Editing a nanobody against the peptidoglycan-binding protein LysM

The site considered here, on the peptidoglycan-binding protein LysM from Flavobacteriaceae, poses a mixed chemical problem. Aromatic and aliphatic side chains lie close to charged ones, so a binder has to cover nonpolar surface without stranding a charge away from water. All structures and binding effects described here are computed, and none has been measured.

Target sequence: MAFKESQGKYTAVNTLGYLGKYQFGRTTLQRFKIYNTQAFLNNPELQEKAFIALCKVNKWILRKDIQRSVGKTINGVKITESGILAAAHLSGAGNVKKFLRSNGAIRFADAYGATIQSYLKKFEGYDVSIIKANRFATV

Starting nanobody: QVQLQESGGGLVQAGGSLRLSCAASGSLIWVKYMGWYRQAPGKQREFVAISRVTGTDYAGSVKGRFTISRDNAKNTVYLQMNSLEPEDTAVYYCNVDGFLGNYWGQGTQVTVSA

Co-folded model of the target and the binder:
């Protein structure tokens, strides 16, 4: 639900303190050396760069799981690369890895009750070819 | 904000051709589909053509005459309209389903005279 709560607005802050259009957590921003949250909220370009950078890192983490799982159906949900990357952003790459490797037996819900399955379904079918795996992606 | 601008509309005689273009500007990332719809006077907006990652699809009334294509480097979608008929007269709208947003253009008028 985090993306939906931003409604695409760069200045959005949800009830749990996630920031911006893509609803970043503060610890994730600190990974990219972004410490000033107000400056981040007022900087659309930085938000776009941070989203792309995190997607590149998550694609690297999940590279084998993407290769194995894209094209399959798990628990009635078609697995696509865009679904995997969106779910990784929202629920963490580690949790997505556990979900995929268990063939959906291991379930996760975020603080709003949204599941990895719901994110995989909601965000399936986007062209994410611009995202190249990069363990060391920066903003 | 993503903005869509159509161009290429106009007046053409039956049997003629037009090429519509729709350029997207702004932060358009992760595109699910780009497509074309049209609305004739007094009618509901109707589907014409769509380009998805998995392929293209067309309304039956235009299949074989219209071709949708994309230039991803320019974030632009095209509609090549051949063998135009008076029944193709409408305002043509571009539609893009991007990440966290679905966008529409303002439309371009296509008029096909007998």
């Amino acid at each position: 639900m985090a993306f939906k709560e931003s409604q695409g607005k760069y200045t959005a802050v949800n009830t749990l303190g996630y920031l911006g259009k893509y609803q970043f957590g503060r610890t994730t921003l600190q990974r990219f050396k972004i410490y000033n949250t107000q400056a981040f909220l007022n900087n659309p370009e930085l938000q776009e760069k941070a989203f792309i950078a995190l997607c590149k890192v998550n694609k690297w983490i999940l590279r084998k799981d993407i290769q194995r799982s894209v094209g399959k159906t798990i628990n009635g949900v078609k697995i696509t690369e865009s679904g995997i990357l969106a779910a990784a952003h929202l629920s963490g790459a580690g949790n997505v890895k556990k979900f995929l490797r268990s063939n959906g037996a291991i379930r996760f819900a975020d603080a709003y009750g949204a599941t990895i399955q719901s994110y995989l379904k909601k965000f399936e079918g986007y062209d994410v070819s611009i995202i190249k795996a990069n363990r060391f992606a920066t903003v | 904000q993503v903005q869509l601008q159509e161009s290429g509309g106009g007046l053409v005689q039956a049997g003629g051709s037009l090429r519509l273009s729709c350029a997207a500007s702004g932060s358009l990332i992760w595109v699910k589909y780009m497509g074309w719809y049209r609305q004739a006077p007094g009618k509901q907006r109707e589907f014409v053509a769509i380009s998805r990652v998995t392929g293209t699809d067309y309304a039956g009334s235009v299949k074989g005459r219209f071709t949708i294509s994309r230039d991803n480097a320019k974030n632009t979608v095209y509609l090549q309209m051949n063998s135009l008929e008076p029944e193709d007269t409408a305002v043509y709208y571009c539609n893009v389903d991007g990440f966290l947003g679905n966008y529409w253009g303002q439309g371009t008028q296509v008029t096909v005279s007998a």

Residues are numbered sequentially along each chain, without an antibody numbering scheme. Edited residues always belong to the binder, and their contact partners to the target. The starting nanobody, which is the first running best, reaches the target with all three of its variable loops: CDR1, CDR2 and CDR3.

1. This design edits Asp97 to Pro in CDR3, where the aspartate only grazes the target's Tyr126. The modelled interaction gets much weaker, and no reliable binding arrangement emerges. So marginal a contact hardly explains this. Proline restricts the backbone and lacks an amide hydrogen, so it may distort the loop.

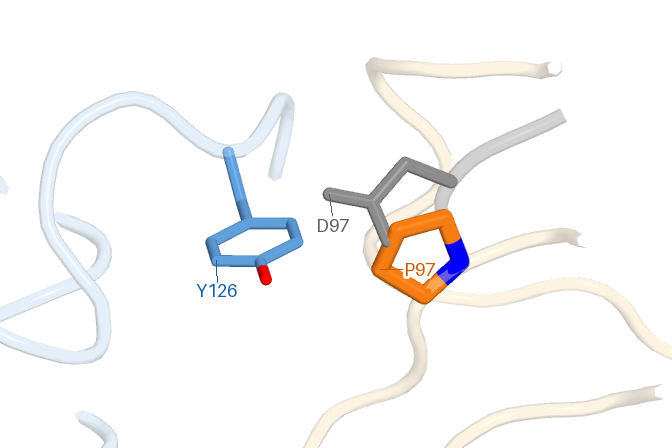
Asp97 to Pro beside the target's Tyr126, with the old side chain gray, the new one orange and target residues blue, as in all the close-ups. The close-ups each come from a single predicted structure, whose polar contacts are dashed; the text follows the consensus of the predictions, so the two can differ.

2. Next door, the edit is Gly98 to Arg. The glycine also just brushes Tyr126. The modelled interaction gets stronger, and this design becomes the running best. Arg98 forms a salt bridge with the target's Glu48 and a hydrogen bond to Tyr22, although it sits near the like charge of Lys21. The binder's Trp30 gains a backbone hydrogen bond with Asp127 and contact with Ile131, while its Ser27 leaves Glu48. A long side chain probably helps by reaching surface that glycine cannot.

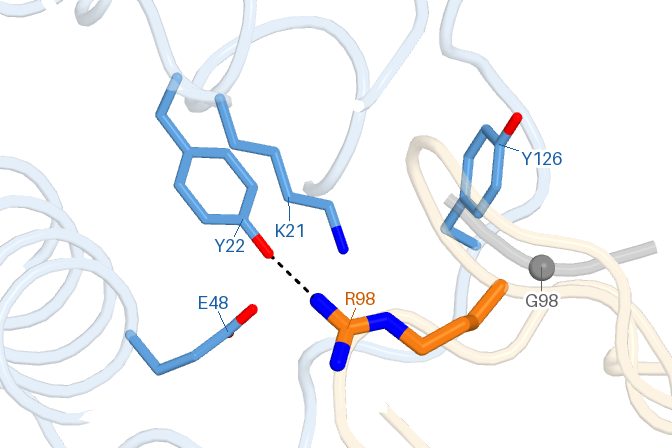
Gly98 to Arg, with the target's Lys21, Tyr22, Glu48 and Tyr126.

3. Three edits come together: Ile29 to Leu, Arg98 to Val and Phe99 to Gln. Ile29 in CDR1 rests on the target's Ile52, Arg98 holds Glu48 and Tyr22, and Phe99 lies among Phe3, Tyr22, Phe51, Phe123 and Tyr126. The result is a much weaker modelled interaction, with no dependable placement. A polar amide is a poor chemical match for that aromatic cluster, but the edits cannot be judged separately.

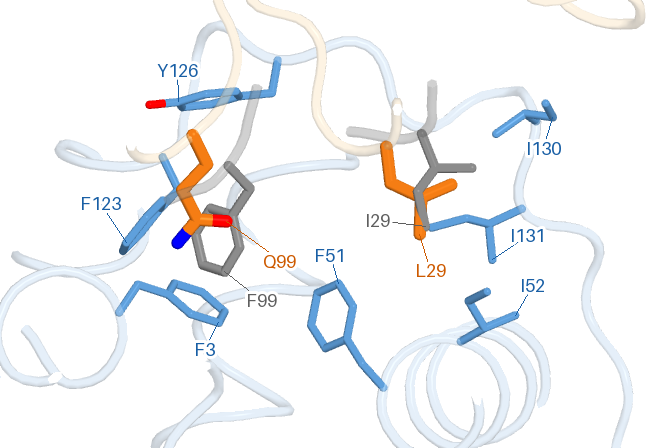
Phe99 to Gln and Ile29 to Leu, with target residues including Phe51, Ile52, Phe123 and Tyr126.

4. This design pairs Arg98 to Lys with Phe99 to Gln, replacing Glu48's partner and the ring in the aromatic cluster. The modelled interaction weakens sharply. Lys98 keeps the charge but merely skims Tyr126, Gln99 hardly reaches Phe51, Phe123 and Tyr126, and the binder's Leu100 comes away from Phe3 and Tyr22. Much of the CDR3 grip appears to loosen, and either edit could be responsible.

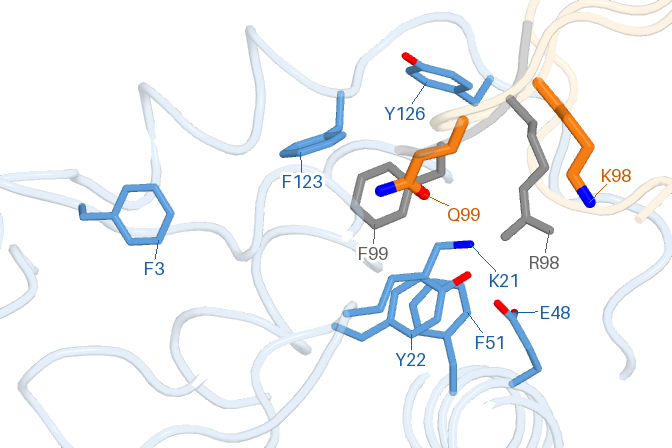
Phe99 to Gln and Arg98 to Lys, with target residues including Tyr22, Glu48, Phe51 and Phe123.

5. The edit is Leu100 to Ile, at a CDR3 residue that leans on the target's Phe3, Lys21 and Tyr22. The modelled interaction gets weaker. Ile100 keeps those partners and the binder's Phe99 gains Ala86, yet Arg98 loses its salt bridge and hydrogen bond. Isoleucine branches closer to the backbone, which may shift the loop at its neighbour's expense.

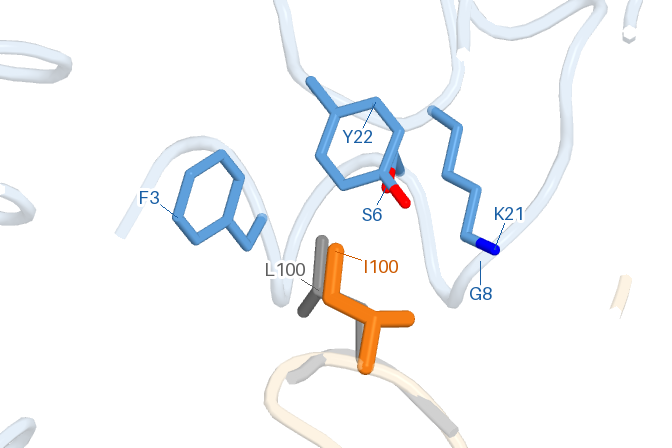
Leu100 to Ile, with the target's Phe3, Ser6, Gly8, Lys21 and Tyr22.

6. Each loop takes an edit: Val31 to Asn, Val53 to Trp and Phe99 to Trp. Val31 makes a backbone hydrogen bond with the target's Asp127, Val53 in CDR2 touches the same aspartate, and Phe99 occupies the aromatic cluster. The modelled interaction is far weaker, and the nanobody has no credible position. The tryptophans may be too bulky, though no edit is isolated.

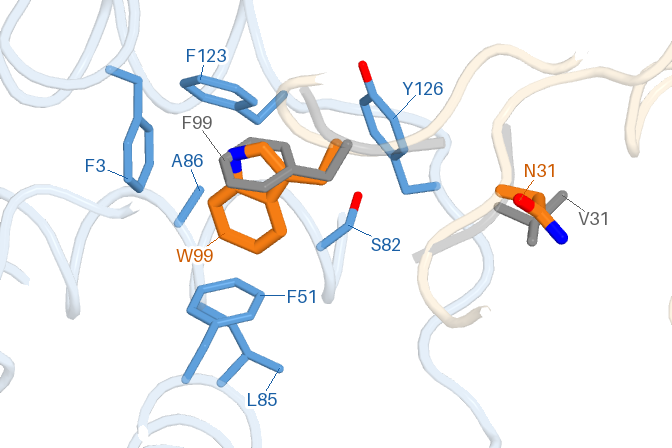
Phe99 to Trp and Val31 to Asn, with target residues including Phe51, Leu85, Phe123 and Tyr126.

7. Here the only edit is Val31 to Ile, at the residue whose backbone pairs with Asp127. The modelled interaction is essentially unchanged, and design 2 remains the running best. The pairing survives, and the binder's Leu100 adds a backbone hydrogen bond to Lys21. Since position 31 binds through its main chain, a slightly longer side chain of similar shape probably matters little.

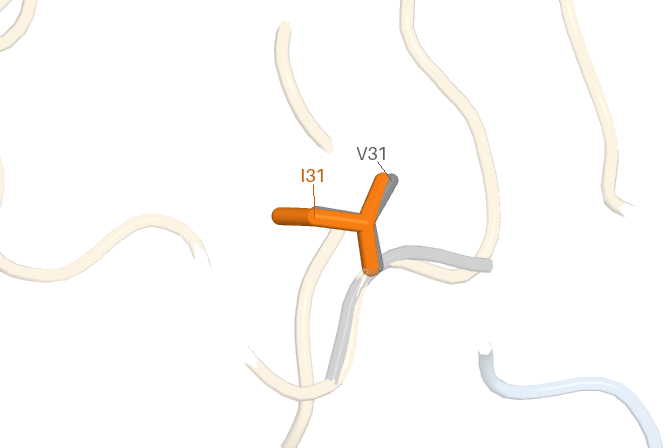
Val31 to Ile, with no target residue close enough to be drawn.

8. This design edits Leu100 to Trp, where leucine meets Phe3, Lys21 and Tyr22. A weaker modelled interaction follows. The indole finds no new partners, while the binder's Arg98 loses its hydrogen bond to Tyr22 and Trp30 leaves Ile131. As with isoleucine, a different shape here seems to unsettle other contacts.

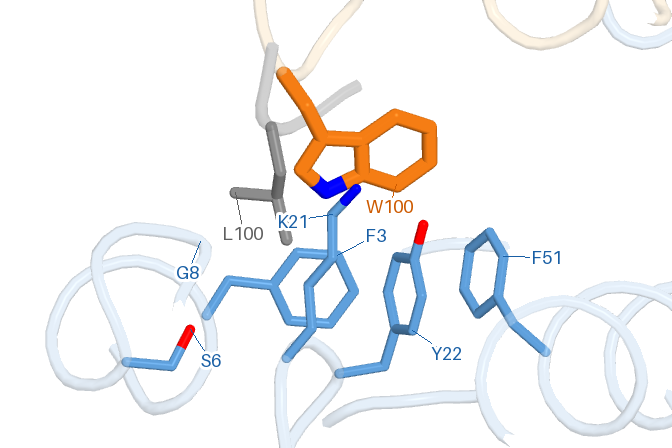
Leu100 to Trp, with target residues including Phe3, Lys21, Tyr22 and Phe51.

9. The edits are Val31 to Arg, Val53 to Trp and Phe99 to Asp. Both valines contact Asp127, and Phe99 sits among the target's rings. The modelled interaction gets much weaker, leaving no trustworthy arrangement. Burying a carboxylate in a nonpolar site is usually costly, but the other edits may contribute.

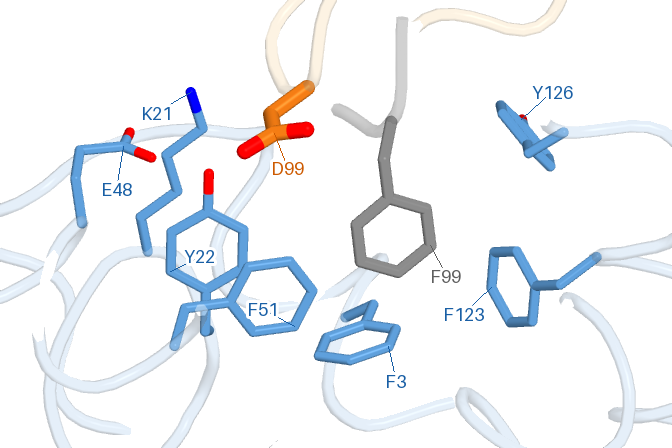
Phe99 to Asp, laid onto the earlier design's pose, with target residues including Tyr22, Phe51, Phe123 and Tyr126.

10. This design combines Leu28 to Pro, Ile29 to Met and Leu100 to Phe. Leu28 in CDR1 has no consistent partner, Ile29 touches Ile52, and Leu100 touches Phe3, Lys21 and Tyr22. The modelled interaction weakens. Pro28 reaches Ile130, Met29 adds Ile130 and Ile131, and Phe100 adds Gly8, but Arg98 loses its bonds to Glu48 and Tyr22. That loss echoes the other replacements of Leu100, although the CDR1 edits may share the blame.

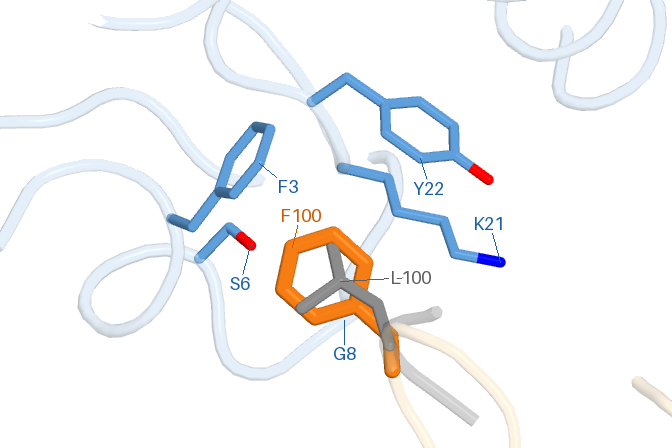
Leu100 to Phe, with the target's Phe3, Ser6, Gly8, Lys21 and Tyr22.

11. The edit is Val31 to Tyr, again at the backbone partner of Asp127. The modelled interaction gets weaker. Tyr31 keeps the backbone bond, adds another hydrogen bond to Asp127 and lies against it. These contacts do not explain the decline. Possibly the large ring costs the aspartate some hydration, as the smaller isoleucine would not.

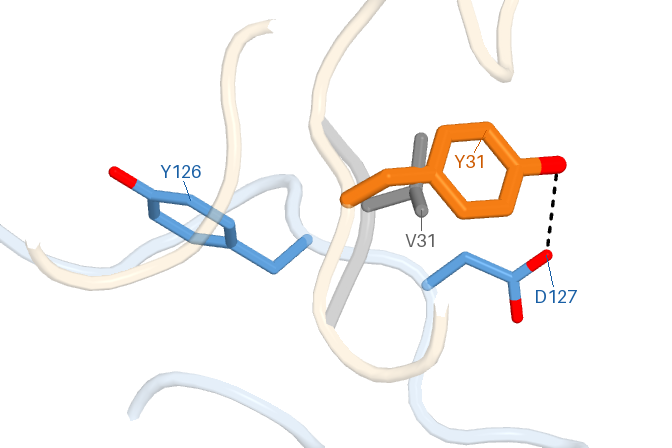
Val31 to Tyr, with the target's Tyr126 and Asp127.

12. Val31 to Gly comes with Phe99 to Tyr, altering the residue paired with Asp127 and the one in the aromatic cluster. The modelled interaction becomes far weaker, and the complex cannot be placed with confidence. Glycine may loosen CDR1, or the added hydroxyl may fit badly among nonpolar neighbours.

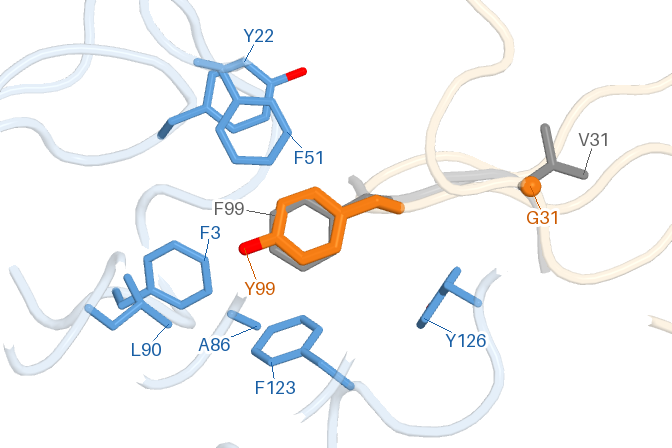
Phe99 to Tyr and Val31 to Gly, with target residues including Phe51, Ala86, Leu90 and Phe123.

13. The edits are Lys32 to Gly and Arg98 to Tyr. Lys32 in CDR1 lies against the target's Tyr126, and Arg98 bonds to Glu48 and Tyr22. The modelled interaction gets much weaker. Gly32 only grazes Gly125 and Tyr126, while Tyr98 keeps a hydrogen bond to Tyr22 but cannot form the salt bridge. Uncovering Tyr126 is a plausible cost, though this design cannot separate it from the edit at 98.

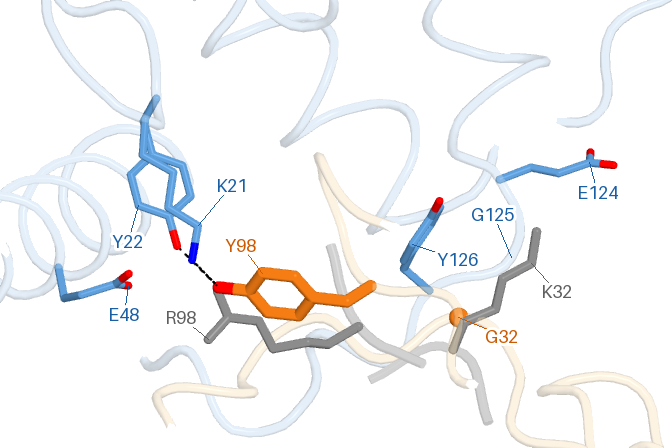
Arg98 to Tyr and Lys32 to Gly, with target residues including Tyr22, Glu48, Gly125 and Tyr126.

14. This design edits Trp30 to Phe and Lys32 to Arg. Trp30 sits in a pocket of the target's Phe51, Cys55, Ser82, Leu85, Ala86, Tyr126, Val128 and Ile131, with its backbone bonded to Asp127, and Lys32 covers Tyr126. The modelled interaction gets stronger, making this the running best. Phe30 keeps every partner except Ile131, and Arg32 stays on Tyr126. The binder's Ile29 gains Cys55 and Ile131 and its Val53 gains Tyr126, while Phe99 leaves Phe3 and Tyr22 and Leu100 leaves Lys21. The smaller ring may let CDR1 settle better, or arginine's flat guanidinium may suit the tyrosine.

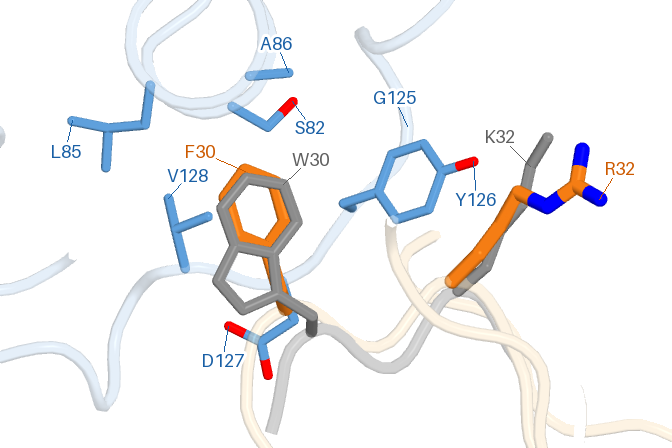
Trp30 to Phe and Lys32 to Arg, with target residues including Leu85, Ala86, Tyr126 and Val128.

15. The edits are Val53 to Ile, Arg98 to Tyr and Gly101 to Ala. Val53 touches Tyr126 and Asp127, Arg98 bonds to Glu48 and Tyr22 and now rests on Phe51, and Gly101 in CDR3 has no regular partner. The modelled interaction strengthens, and this becomes the running best. Ile53 meets Gly125, Tyr98 lies against Tyr22 and Phe51, and Ala101 brushes Gly8 and Lys21. The binder's Phe99 regains Tyr22 but leaves Tyr126, Leu100 gains Phe123, and Phe30 loses its backbone bond. Credit cannot be assigned, but ring packing seems able to replace the salt bridge. This casts suspicion on Gly32 in design 13, although the backgrounds differ.

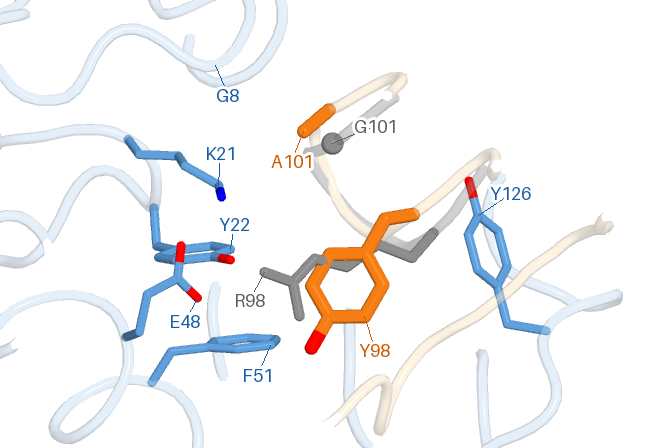
Arg98 to Tyr and Gly101 to Ala, with target residues including Gly8, Lys21, Tyr22 and Phe51.

16. Phe99 to Val comes with Tyr103 to Trp. Phe99 now contacts the target's Tyr22, Phe51, Ala86, His89, Leu90 and Phe123, and Tyr103 in CDR3 hydrogen-bonds to Lys21. The modelled interaction is much weaker, with no convincing arrangement. Valine probably underfills the pocket, and tryptophan lacks the tyrosine's hydroxyl, so either could matter.

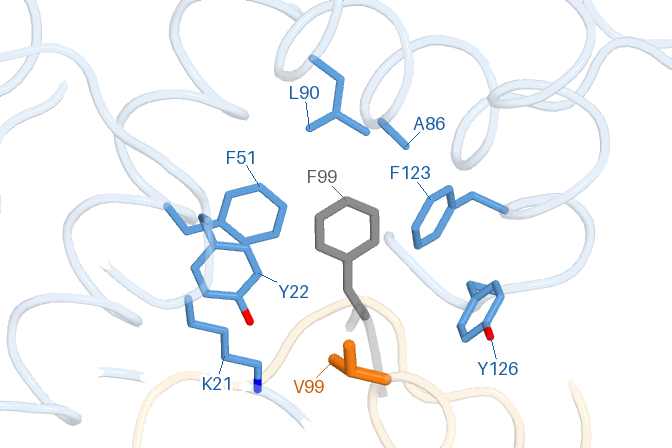
Phe99 to Val, with target residues including Tyr22, Phe51, Leu90 and Phe123.

17. The edit is Phe30 to Val, in the pocket lined by Phe51, Leu85, Tyr126 and Val128. The modelled interaction gets far weaker, and no reliable placement remains. Both tryptophan and phenylalanine are accommodated here, so valine is probably too small to fill the space.

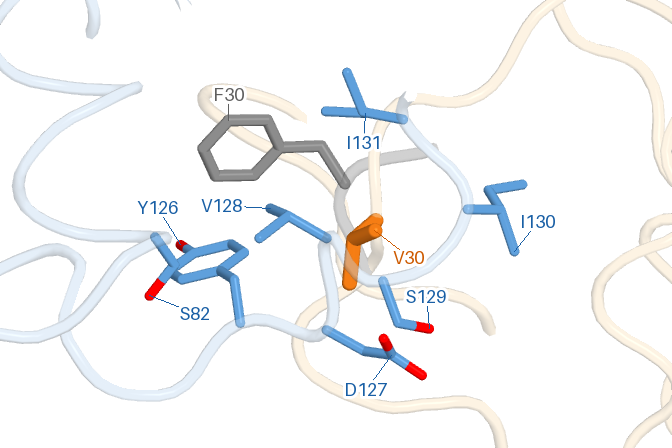
Phe30 to Val, laid onto the earlier design's pose, with target residues including Ser82, Tyr126, Val128 and Ile131.

The overall best is design 15, which carries Phe30, Arg32, Ile53, Tyr98 and Ala101. Its modelled interaction is much stronger than the starting nanobody's, and its interface is predicted with confidence.

Final nanobody: QVQLQESGGGLVQAGGSLRLSCAASGSLIFVRYMGWYRQAPGKQREFVAISRITGTDYAGSVKGRFTISRDNAKNTVYLQMNSLEPEDTAVYYCNVDYFLANYWGQGTQVTVSA

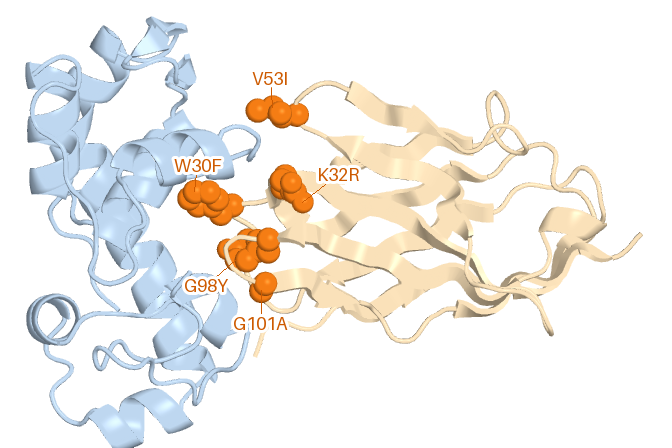
The whole final complex, with the target pale blue, the binder pale orange and the side chains that differ from the start as orange spheres.

For this target, the predictions favor aromatic rings at binder positions 30 and 99, in neighbouring nonpolar pockets that share the target's Phe51 and Ala86. Phenylalanine serves at both. Every design that replaces Phe99 is predicted to bind much more weakly, though each carries other edits too. Around these rings, the predictions favor Ile29 against the target's Ile52, Ile130 and Ile131, a long side chain at 32 over Tyr126, and arginine or, in the final setting, tyrosine at 98 beside Tyr22 and Phe51. They also favor leucine at 100, and valine or isoleucine at 31, whose backbone pairs with Asp127. The choices to avoid are proline at 97, a small side chain at 30, tyrosine at 31, isoleucine or large rings at 100, and probably glycine at 32 and polar or charged groups at 99.